User: The target is a DUF3052 family protein from Actinomycetes.
Target sequence: MADVVVLWWREDDGDLFDALTDALTSLADEGVVWLLVPKSGRPGHVEPGDVTEVAPTAGLSQTSSISAAKDWSGIRLVTPKAARSKR
The binder is a nanobody, numbered sequentially along its chain.
Starting binder: QVQLQESGGGLVQAGGSLRVSCAASGRTSDIDIMAWFRQAPGKEREFLAAMVGEELPVYGDSVRGRFTISRDYAKNSVDLQLDGLRPEDTAVYYCAATSGPRVVSLGNLEGYWGQGTQVTVSS

Modelled complex:
Amino acid sequence: MADVVVLWWREDDGDLFDALTDALTSLADEGVVWLLVPKSGRPGHVEPGDVTEVAPTAGLSQTSSISAAKDWSGIRLVTPKAARSKR
Amino acid sequence: QVQLQESGGGLVQAGGSLRVSCAASGRTSDIDIMAWFRQAPGKEREFLAAMVGEELPVYGDSVRGRFTISRDYAKNSVDLQLDGLRPEDTAVYYCAATSGPRVVSLGNLEGYWGQGTQVTVSS
Repeated sequence: MADVVVLWWREDDGDLFDALTDALTSLADEGVVWLLVPKSGRPGHVEPGDVTEVAPTAGLSQTSSISAAKDWSGIRLVTPKAARSKR
Repeated sequence: QVQLQESGGGLVQAGGSLRVSCAASGRTSDIDIMAWFRQAPGKEREFLAAMVGEELPVYGDSVRGRFTISRDYAKNSVDLQLDGLRPEDTAVYYCAATSGPRVVSLGNLEGYWGQGTQVTVSS
């Protein structure tokens, strides 16, 4: 089981919920998903609200958003157990 | 095809620092992640840190604030600064890279691997 999964996702890549739940099958109970999406003005740009709406339905909480590359934002999504565990 | 070559390992006293470097050559334009792992004798390989894309550092829990990853994206090389070293940090440190699929599991990264560089921390 991995403690970090990285997922590149674009607006037209299908259902974000399915992509997130598939990523979770590889993830340890206290794991993190880093969701990489194209930035505003780039092909495949993903509205922040779409991620905010979908992530909780897949059982994930967004904790941060940061630049991953010139064309990509990285959104950190955690399981509830990962957010609760400190050790 | 991508080749990875680690360097910078050696013997260091507890509390000391080392910088290990990974140079990538070959078809490096396809690399999406470059990462550092380590493996001590009799232990499973352990994820330490990754540079995702060009500028996103991701760290494993065991290295909390002691190790720093950095990347020169123009050279496709990544470095891992190892600070506050302890005898239990003794291991072979491996560089890995993937030009992989949309989904990448960092704890079980599949892709290109270097041969490793030995880091030995004396008490």
Structures and binding effects alike are plausible estimates from a prediction model; none has been measured.
The first variant carries two mutations, glutamate 55 to serine in CDR2 and valine 104 to tyrosine in CDR3. Glu55 hydrogen-bonds to the target's Ser67 and lies against Ser67, Ala68 and Ala69; its backbone pairs with Ala68. Val104 pairs through its backbone with the target's Val6 and touches Trp8. Tell me what the pair does to affinity for the target.

Reply: Leaves it about unchanged, by prediction, so the starting design stays the reference. Ser55 still bonds to the backbone of the target's Ser67 and Ala68, and Tyr104 now touches Val6 as well as Trp8. Both positions keep their backbone pairing, which may be why so little changes, even though Arg102 of the binder loses its salt bridge with the target's Asp13.

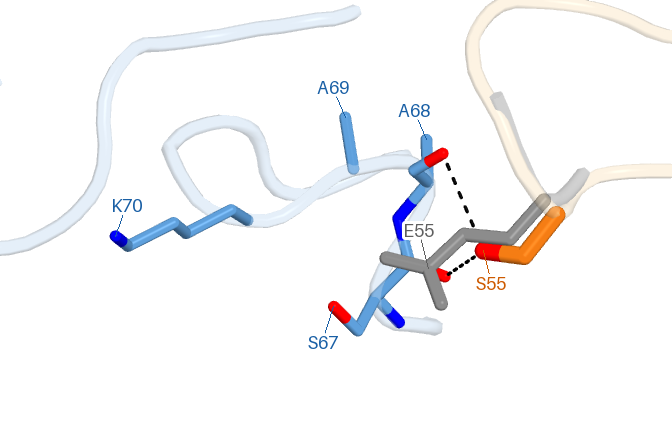
Glutamate 55 to serine, with the old side chain in gray, the new one in orange and the target's Ser67, Ala68, Ala69 and Lys70 in blue. Here and below, any dashes link polar atoms that lie close in one sampled model; a bond that most other predictions lack is treated as absent in the text.

User: Weaker or stronger: the binder with isoleucine 33 to valine in CDR1 and leucine 56 to glutamine in CDR2? Ile33 rests on the target's Val6 and Trp8, and Leu56 on its Trp34, Ile66 and Ala68.

Reply: Much weaker, the model predicts, and the reference stays put. The variant has no reliable modelled pose, so its new contacts can't be read. A likely reason is that glutamine puts a polar group where leucine met a greasy surface, but the two mutations came together and this result can't separate them.

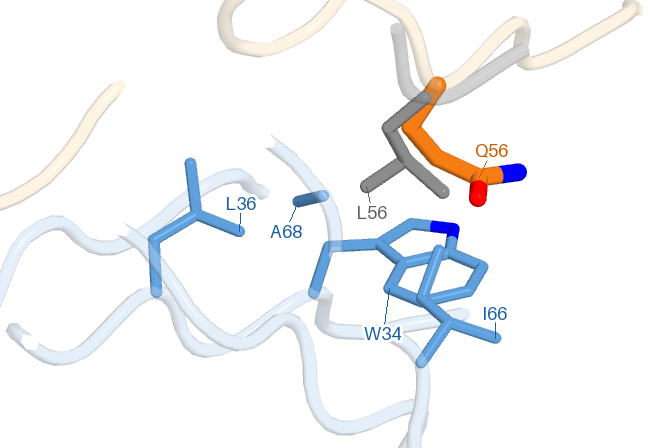
Leucine 56 to glutamine, beside the target's Trp34, Leu36, Ile66 and Ala68.

User: Now a single mutation, glycine 53 to leucine in CDR2. Gly53 has no side chain and only grazes the target's Ala68. I'd welcome your opinion on whether it pushes the affinity of the binder up or down.

Reply: Up, and by a large predicted margin. Leu53 reaches the target's Trp8, Leu36, Ala68, Ala69 and Trp72, where glycine offered almost nothing. Burying a greasy side chain against that mostly hydrophobic patch probably accounts for the gain, and with no other mutation present, the credit belongs to this one. The reference now carries Leu53.

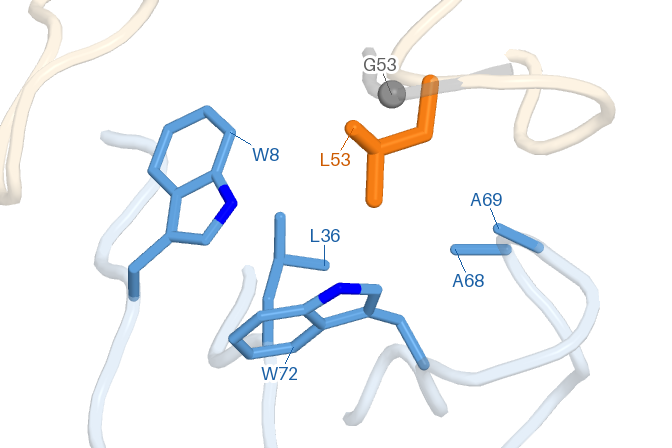
Glycine 53 to leucine, beside the target's Trp8, Leu36, Ala68, Ala69 and Trp72.

User: On that reference, does valine 52 to isoleucine, also in CDR2, reduce the binder's affinity for the target? Val52 sits against the target's Val6 and Leu36.

Reply: No, it is predicted to leave it about as is, and the reference doesn't change. Ile52 touches the same two residues, while the neighbouring Leu53 loses its contact with the target's Trp8. Isoleucine is only slightly larger than valine and just as greasy, so a near-even result is unsurprising.

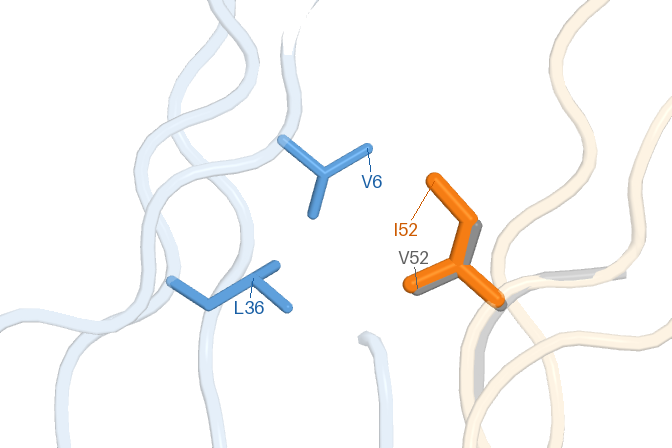
Valine 52 to isoleucine, beside the target's Val6 and Leu36.

User: True or false: glutamate 55 to arginine together with glycine 107 to glutamine would boost the binder's affinity for the target. Glu55 still bonds to the target's Ser67, touches Ala68 and Ala69 and pairs through its backbone with Ala68. Gly107, in CDR3, merely brushes Val4.

Reply: True, predicted affinity goes up, by a plain step. Arg55 hydrogen-bonds to both the side chain and the backbone of the target's Ser67 and keeps the pairing with Ala68, though it brings a positive charge near Lys39. Gln107 bonds to the backbone of Asp3 and Val4. The added polar contacts may explain the gain, but how it divides between the two is unknown. The reference now has Leu53, Arg55 and Gln107.

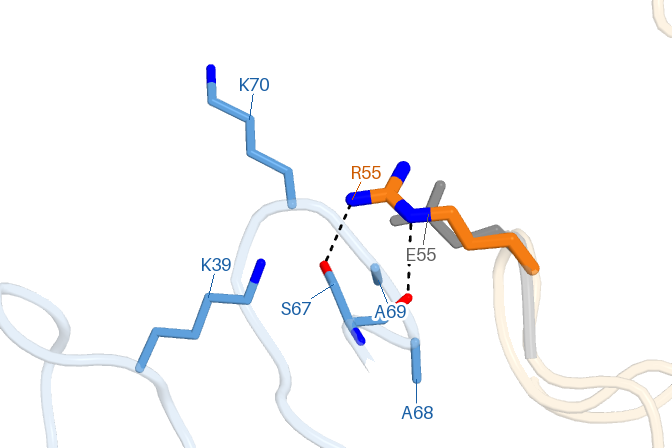
Glutamate 55 to arginine, beside the target's Lys39, Ser67, Ala68, Ala69 and Lys70.

User: Next, isoleucine 33 to valine with glutamate 54 to glutamine. Ile33 rests on the target's Val6 and Trp8. Glu54, in CDR2, pairs through its backbone with Ala68 and touches Ala69. Tell me what the two do to affinity for the target.

Reply: They leave it roughly unchanged, as modelled, so the reference holds. Val33 now only skims the target's Trp8, and Gln54 loses its touch on Ala69 but keeps the backbone pairing with Ala68. That pairing doesn't depend on the side chain's charge, which may be why the swap is tolerated. The result also makes valine 33 a less likely culprit in the earlier collapse alongside glutamine 56, though the reference was different then.

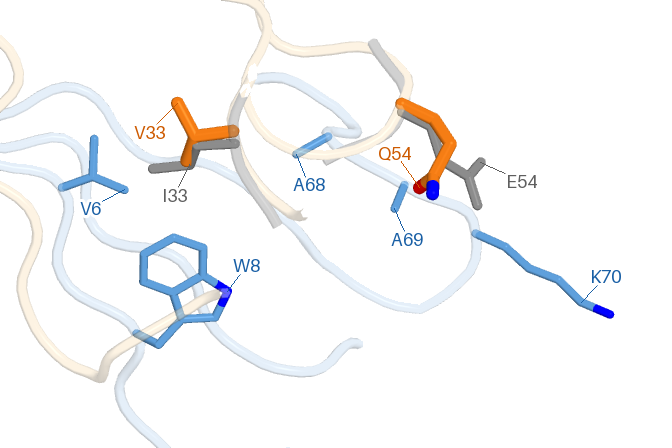
Glutamate 54 to glutamine and isoleucine 33 to valine, beside the target's Val6, Trp8, Ala68, Ala69 and Lys70.

User: Weaker or stronger: the binder with valine 104 to phenylalanine and leucine 106 to lysine, both in CDR3? Val104 pairs through its backbone with the target's Val6. Leu106 pairs with Val4 in the same way, and its side chain covers Val4 and Val6.

Reply: Far weaker, according to the prediction, and the reference is kept. The backbone pairing shifts: Phe104 now pairs with the target's Asp3 and Val4, Arg102 with Val6 instead of Trp8, and Lys106 sits by Asp3. A charged lysine is a poor stand-in for a leucine covering two valines, which probably contributes, but phenylalanine 104 could share the blame.

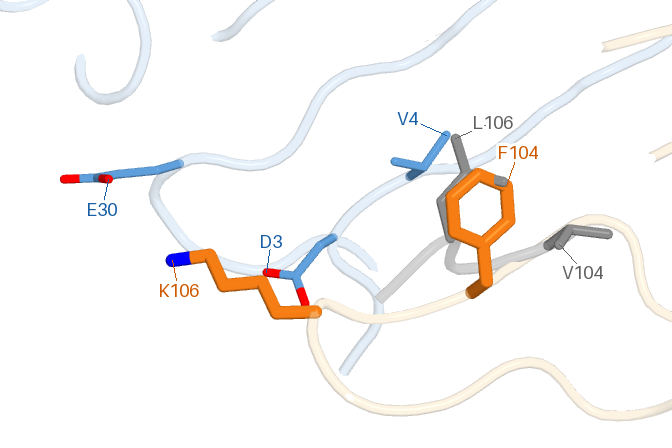
Valine 104 to phenylalanine and leucine 106 to lysine, with the old binder laid onto the new pose, near the target's Asp3, Val4 and Glu30.

User: Arginine 102 to serine comes alone. In CDR3, Arg102 forms a salt bridge with the target's Asp13, lies against Trp8 and Asp13, and pairs through its backbone with Trp8. Does the mutation push the affinity of the binder up or down?

Reply: Neither direction, it seems from the prediction, and the reference remains. Ser102 is too short to keep the salt bridge, and only the backbone pairing with the target's Trp8 survives. The salt bridge therefore appears to add little, perhaps because pulling water off two charged groups costs about what their attraction returns.

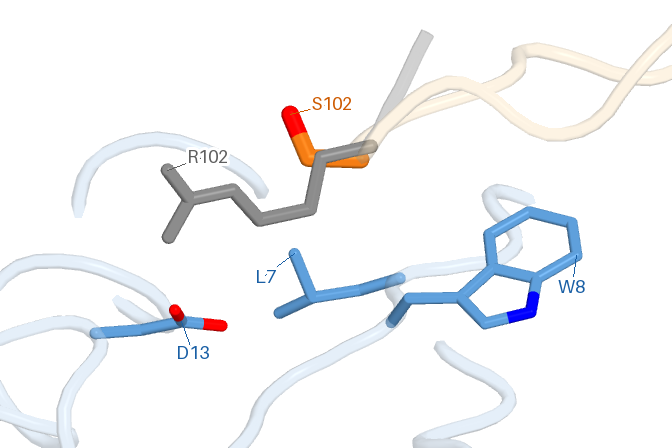
Arginine 102 to serine, beside the target's Leu7, Trp8 and Asp13.

User: Does valine 52 to serine plus leucine 106 to isoleucine reduce the binder's affinity for the target? Val52 now touches only the target's Val6. Leu106 covers Val4 and Val6 and pairs through its backbone with Val4.

Reply: Yes, it is predicted to reduce it greatly, so the reference stands. The model settles on no dependable pose, leaving no new contacts to interpret. Serine is small and polar where valine met a greasy neighbour, a plausible part of the cause, but isoleucine 106 was never tried alone and can't be cleared.

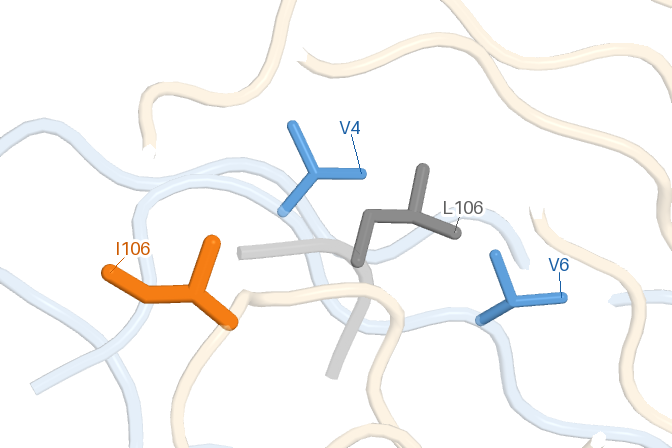
Leucine 106 to isoleucine, with the variant laid onto the earlier design's pose, beside the target's Val4 and Val6.

User: True or false: isoleucine 33 to threonine with valine 58 to glycine would boost the binder's affinity for the target. Ile33 rests on the target's Val6 and Trp8, while Val58, in CDR2, covers Val4 and Trp34.

Reply: False; predicted affinity goes down, and steeply. The reference is retained. Thr33 just grazes the target's Trp8, and Gly58 has no steady contact at all. Both changes strip greasy surface from the interface, which likely explains the fall, though not how much each one costs.

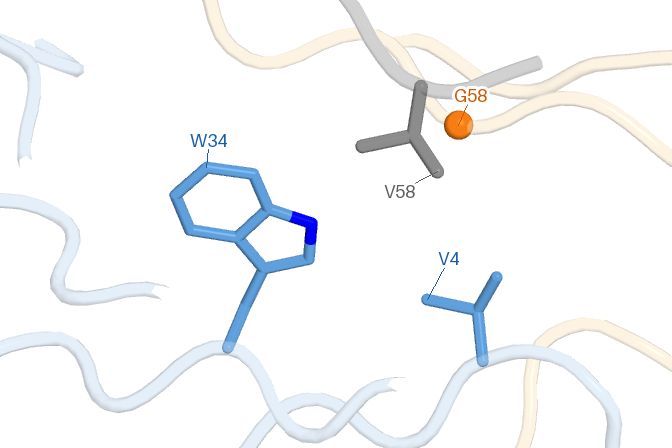
Valine 58 to glycine, beside the target's Val4 and Trp34.

User: Tell me what leucine 56 to isoleucine and arginine 102 to lysine do to affinity for the target. Leu56 covers the target's Trp34, Ile66 and Ala68. Arg102 has its salt bridge with Asp13, its contacts with Trp8 and Asp13, and its backbone pairing with Trp8.

Reply: Predicted effect: about none, and the reference carries on. Ile56 touches the same three target residues, and Lys102 keeps both the salt bridge and the backbone pairing. Each swap preserves the character of the side chain, greasy for greasy and positive for positive, which fits the even result.

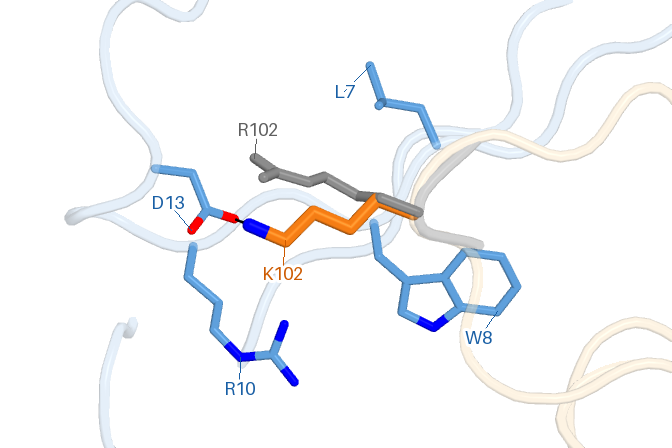
Arginine 102 to lysine, beside the target's Leu7, Trp8, Arg10 and Asp13.

User: Weaker or stronger: the binder with valine 52 to isoleucine and glutamine 107 to phenylalanine? Val52 touches the target's Val6. Gln107 bonds to the backbone of Asp3 and Val4 and lies against Asp3.

Reply: Stronger, by a plain predicted step. Phe107 spreads over the target's Met1, Ala2 and Asp3, with its backbone bonded to Asp3, and Ile52 touches Leu36 as well as Val6. The large aromatic ring probably helps by covering more of the target's first residues. Isoleucine 52 made little difference alone on an earlier reference, which hints that phenylalanine matters more without proving it. The reference now carries Ile52, Leu53, Arg55 and Phe107.

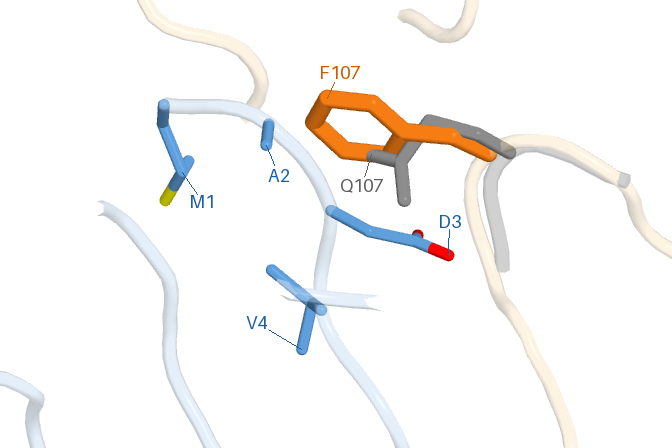
Glutamine 107 to phenylalanine, beside the target's Met1, Ala2, Asp3 and Val4.

User: Now isoleucine 52 to threonine with leucine 56 to valine. Ile52 touches the target's Val6 and Leu36, and Leu56 its Trp34, Ile66 and Ala68. Is the affinity of the binder pushed up or down?

Reply: Down, and sharply, in the model's estimate; the reference is unchanged. No trustworthy pose emerges, so the contacts can't say why. Both new side chains are smaller, and threonine is also more polar, so lost greasy contact is a fair guess, with the shares unknown.

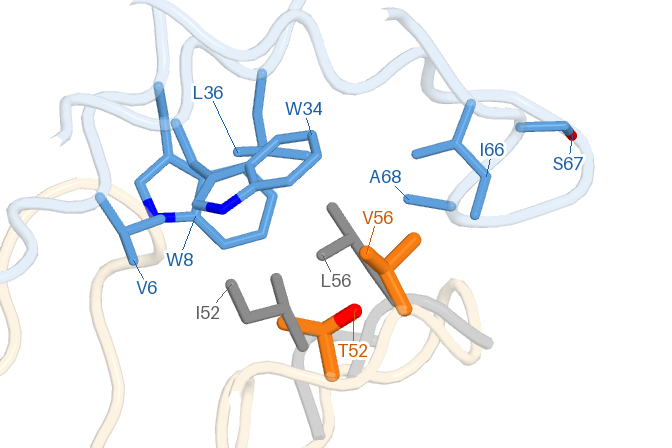
Leucine 56 to valine and isoleucine 52 to threonine, with the variant laid onto the earlier design's pose, near the target's Val6, Trp8, Trp34, Leu36, Ile66, Ser67 and Ala68.

User: Does leucine 53 to isoleucine with tyrosine 59 to leucine reduce the binder's affinity for the target? Leu53 covers the target's Ala68, Ala69 and Trp72, and Tyr59, in CDR2, hardly meets Met1.

Reply: No, it is predicted to leave it much as is, and the reference stays. Ile53 touches the target's Leu36, Ala69 and Trp72, while Leu59 makes no steady contact. Isoleucine matches leucine in size and greasiness, and Tyr59 had little contact to lose.

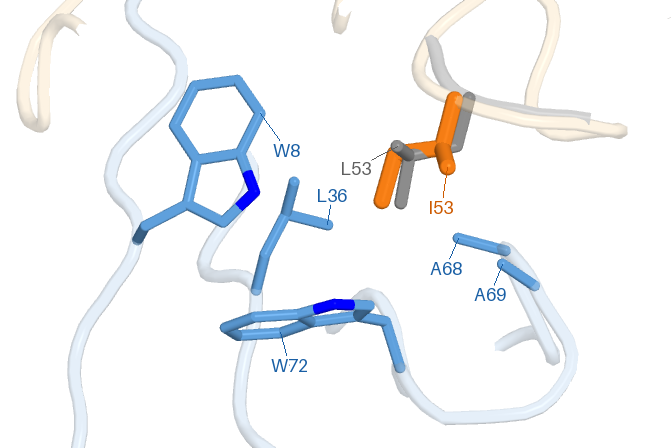
Leucine 53 to isoleucine, beside the target's Trp8, Leu36, Ala68, Ala69 and Trp72.

User: True or false: leucine 56 to methionine plus phenylalanine 107 to leucine would boost the binder's affinity for the target. Leu56 covers the target's Trp34, Ile66 and Ala68; Phe107 covers Met1, Ala2 and Asp3, with a backbone bond to Asp3.

Reply: False; predicted affinity goes down, plainly though not drastically, and the reference is kept. Met56 retains its contacts and adds the target's Leu36, whereas Leu107 no longer touches Ala2. Losing the broad aromatic ring is the likelier cause, but the mutations weren't separated.

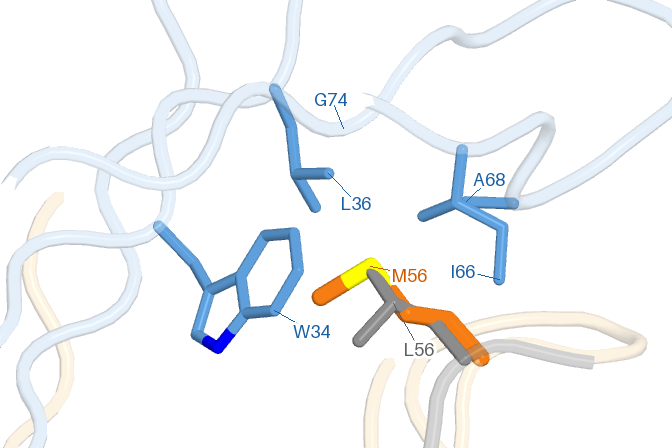
Leucine 56 to methionine, beside the target's Trp34, Leu36, Ile66, Ala68 and Gly74.

User: Tell me what leucine 56 to arginine with tyrosine 59 to tryptophan does to affinity for the target. Leu56 has the same three contacts as before, and Tyr59 hardly meets Met1.

Reply: Lowers it severely, by prediction, so the reference remains. The pose is too uncertain to read. Arginine would bring a charge to a greasy surface, a likely problem, though tryptophan 59 may contribute too.

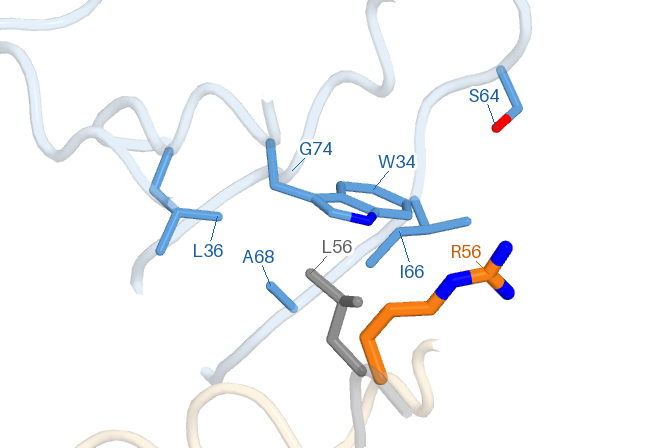
Leucine 56 to arginine, beside the target's Trp34, Leu36, Ser64, Ile66, Ala68 and Gly74.

User: Which design is best overall?

Reply: The current reference, with isoleucine 52, leucine 53, arginine 55 and phenylalanine 107. It is predicted to bind far better than the starting design, with a confidently modelled interface.
Final binder: QVQLQESGGGLVQAGGSLRVSCAASGRTSDIDIMAWFRQAPGKEREFLAAMILERLPVYGDSVRGRFTISRDYAKNSVDLQLDGLRPEDTAVYYCAATSGPRVVSLFNLEGYWGQGTQVTVSS

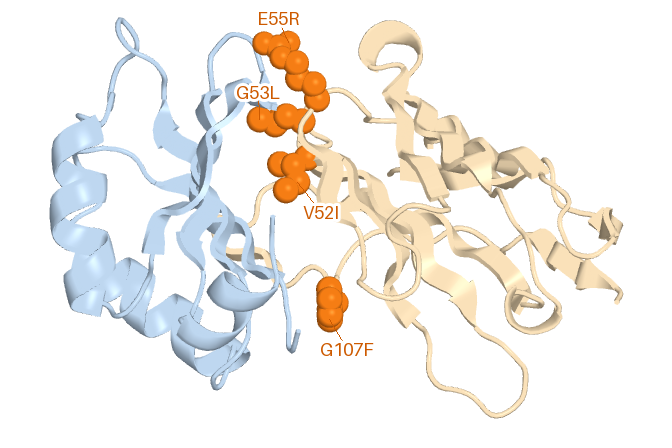
The whole final complex, with the target in pale blue, the binder in pale orange and the side chains that differ from the start as orange spheres.

User: What does this target want from a binder?

Reply: The predictions favor greasy side chains from CDR2 over the target's hydrophobic surface. Position 53 is the clearest case: leucine there brought a large gain by itself, and isoleucine seems to serve as well. Position 56 suits leucine or isoleucine; glutamine, arginine and valine each appeared in pairs that fell badly, so polar, charged or smaller residues look risky. Position 52 accepts valine or isoleucine, while serine and threonine featured in steep losses. Valine 58 is best kept, since glycine there was part of another.

In CDR3, the backbone pairing of residues 102, 104 and 106 with the target's Trp8, Val6 and Val4 is worth protecting. Leucine 106 is the safest choice, as both pairs that replaced it fared far worse. At 107, a broad aromatic such as phenylalanine is favored over the target's first residues. Arginine 55, bonded to Ser67, came with a gain it shares with a second mutation.

The salt bridge from position 102 to Asp13 looks optional, and isoleucine 33 can apparently shrink to valine, though threonine there is doubtful. Overall, the predictions favor filling greasy contacts before adding charge.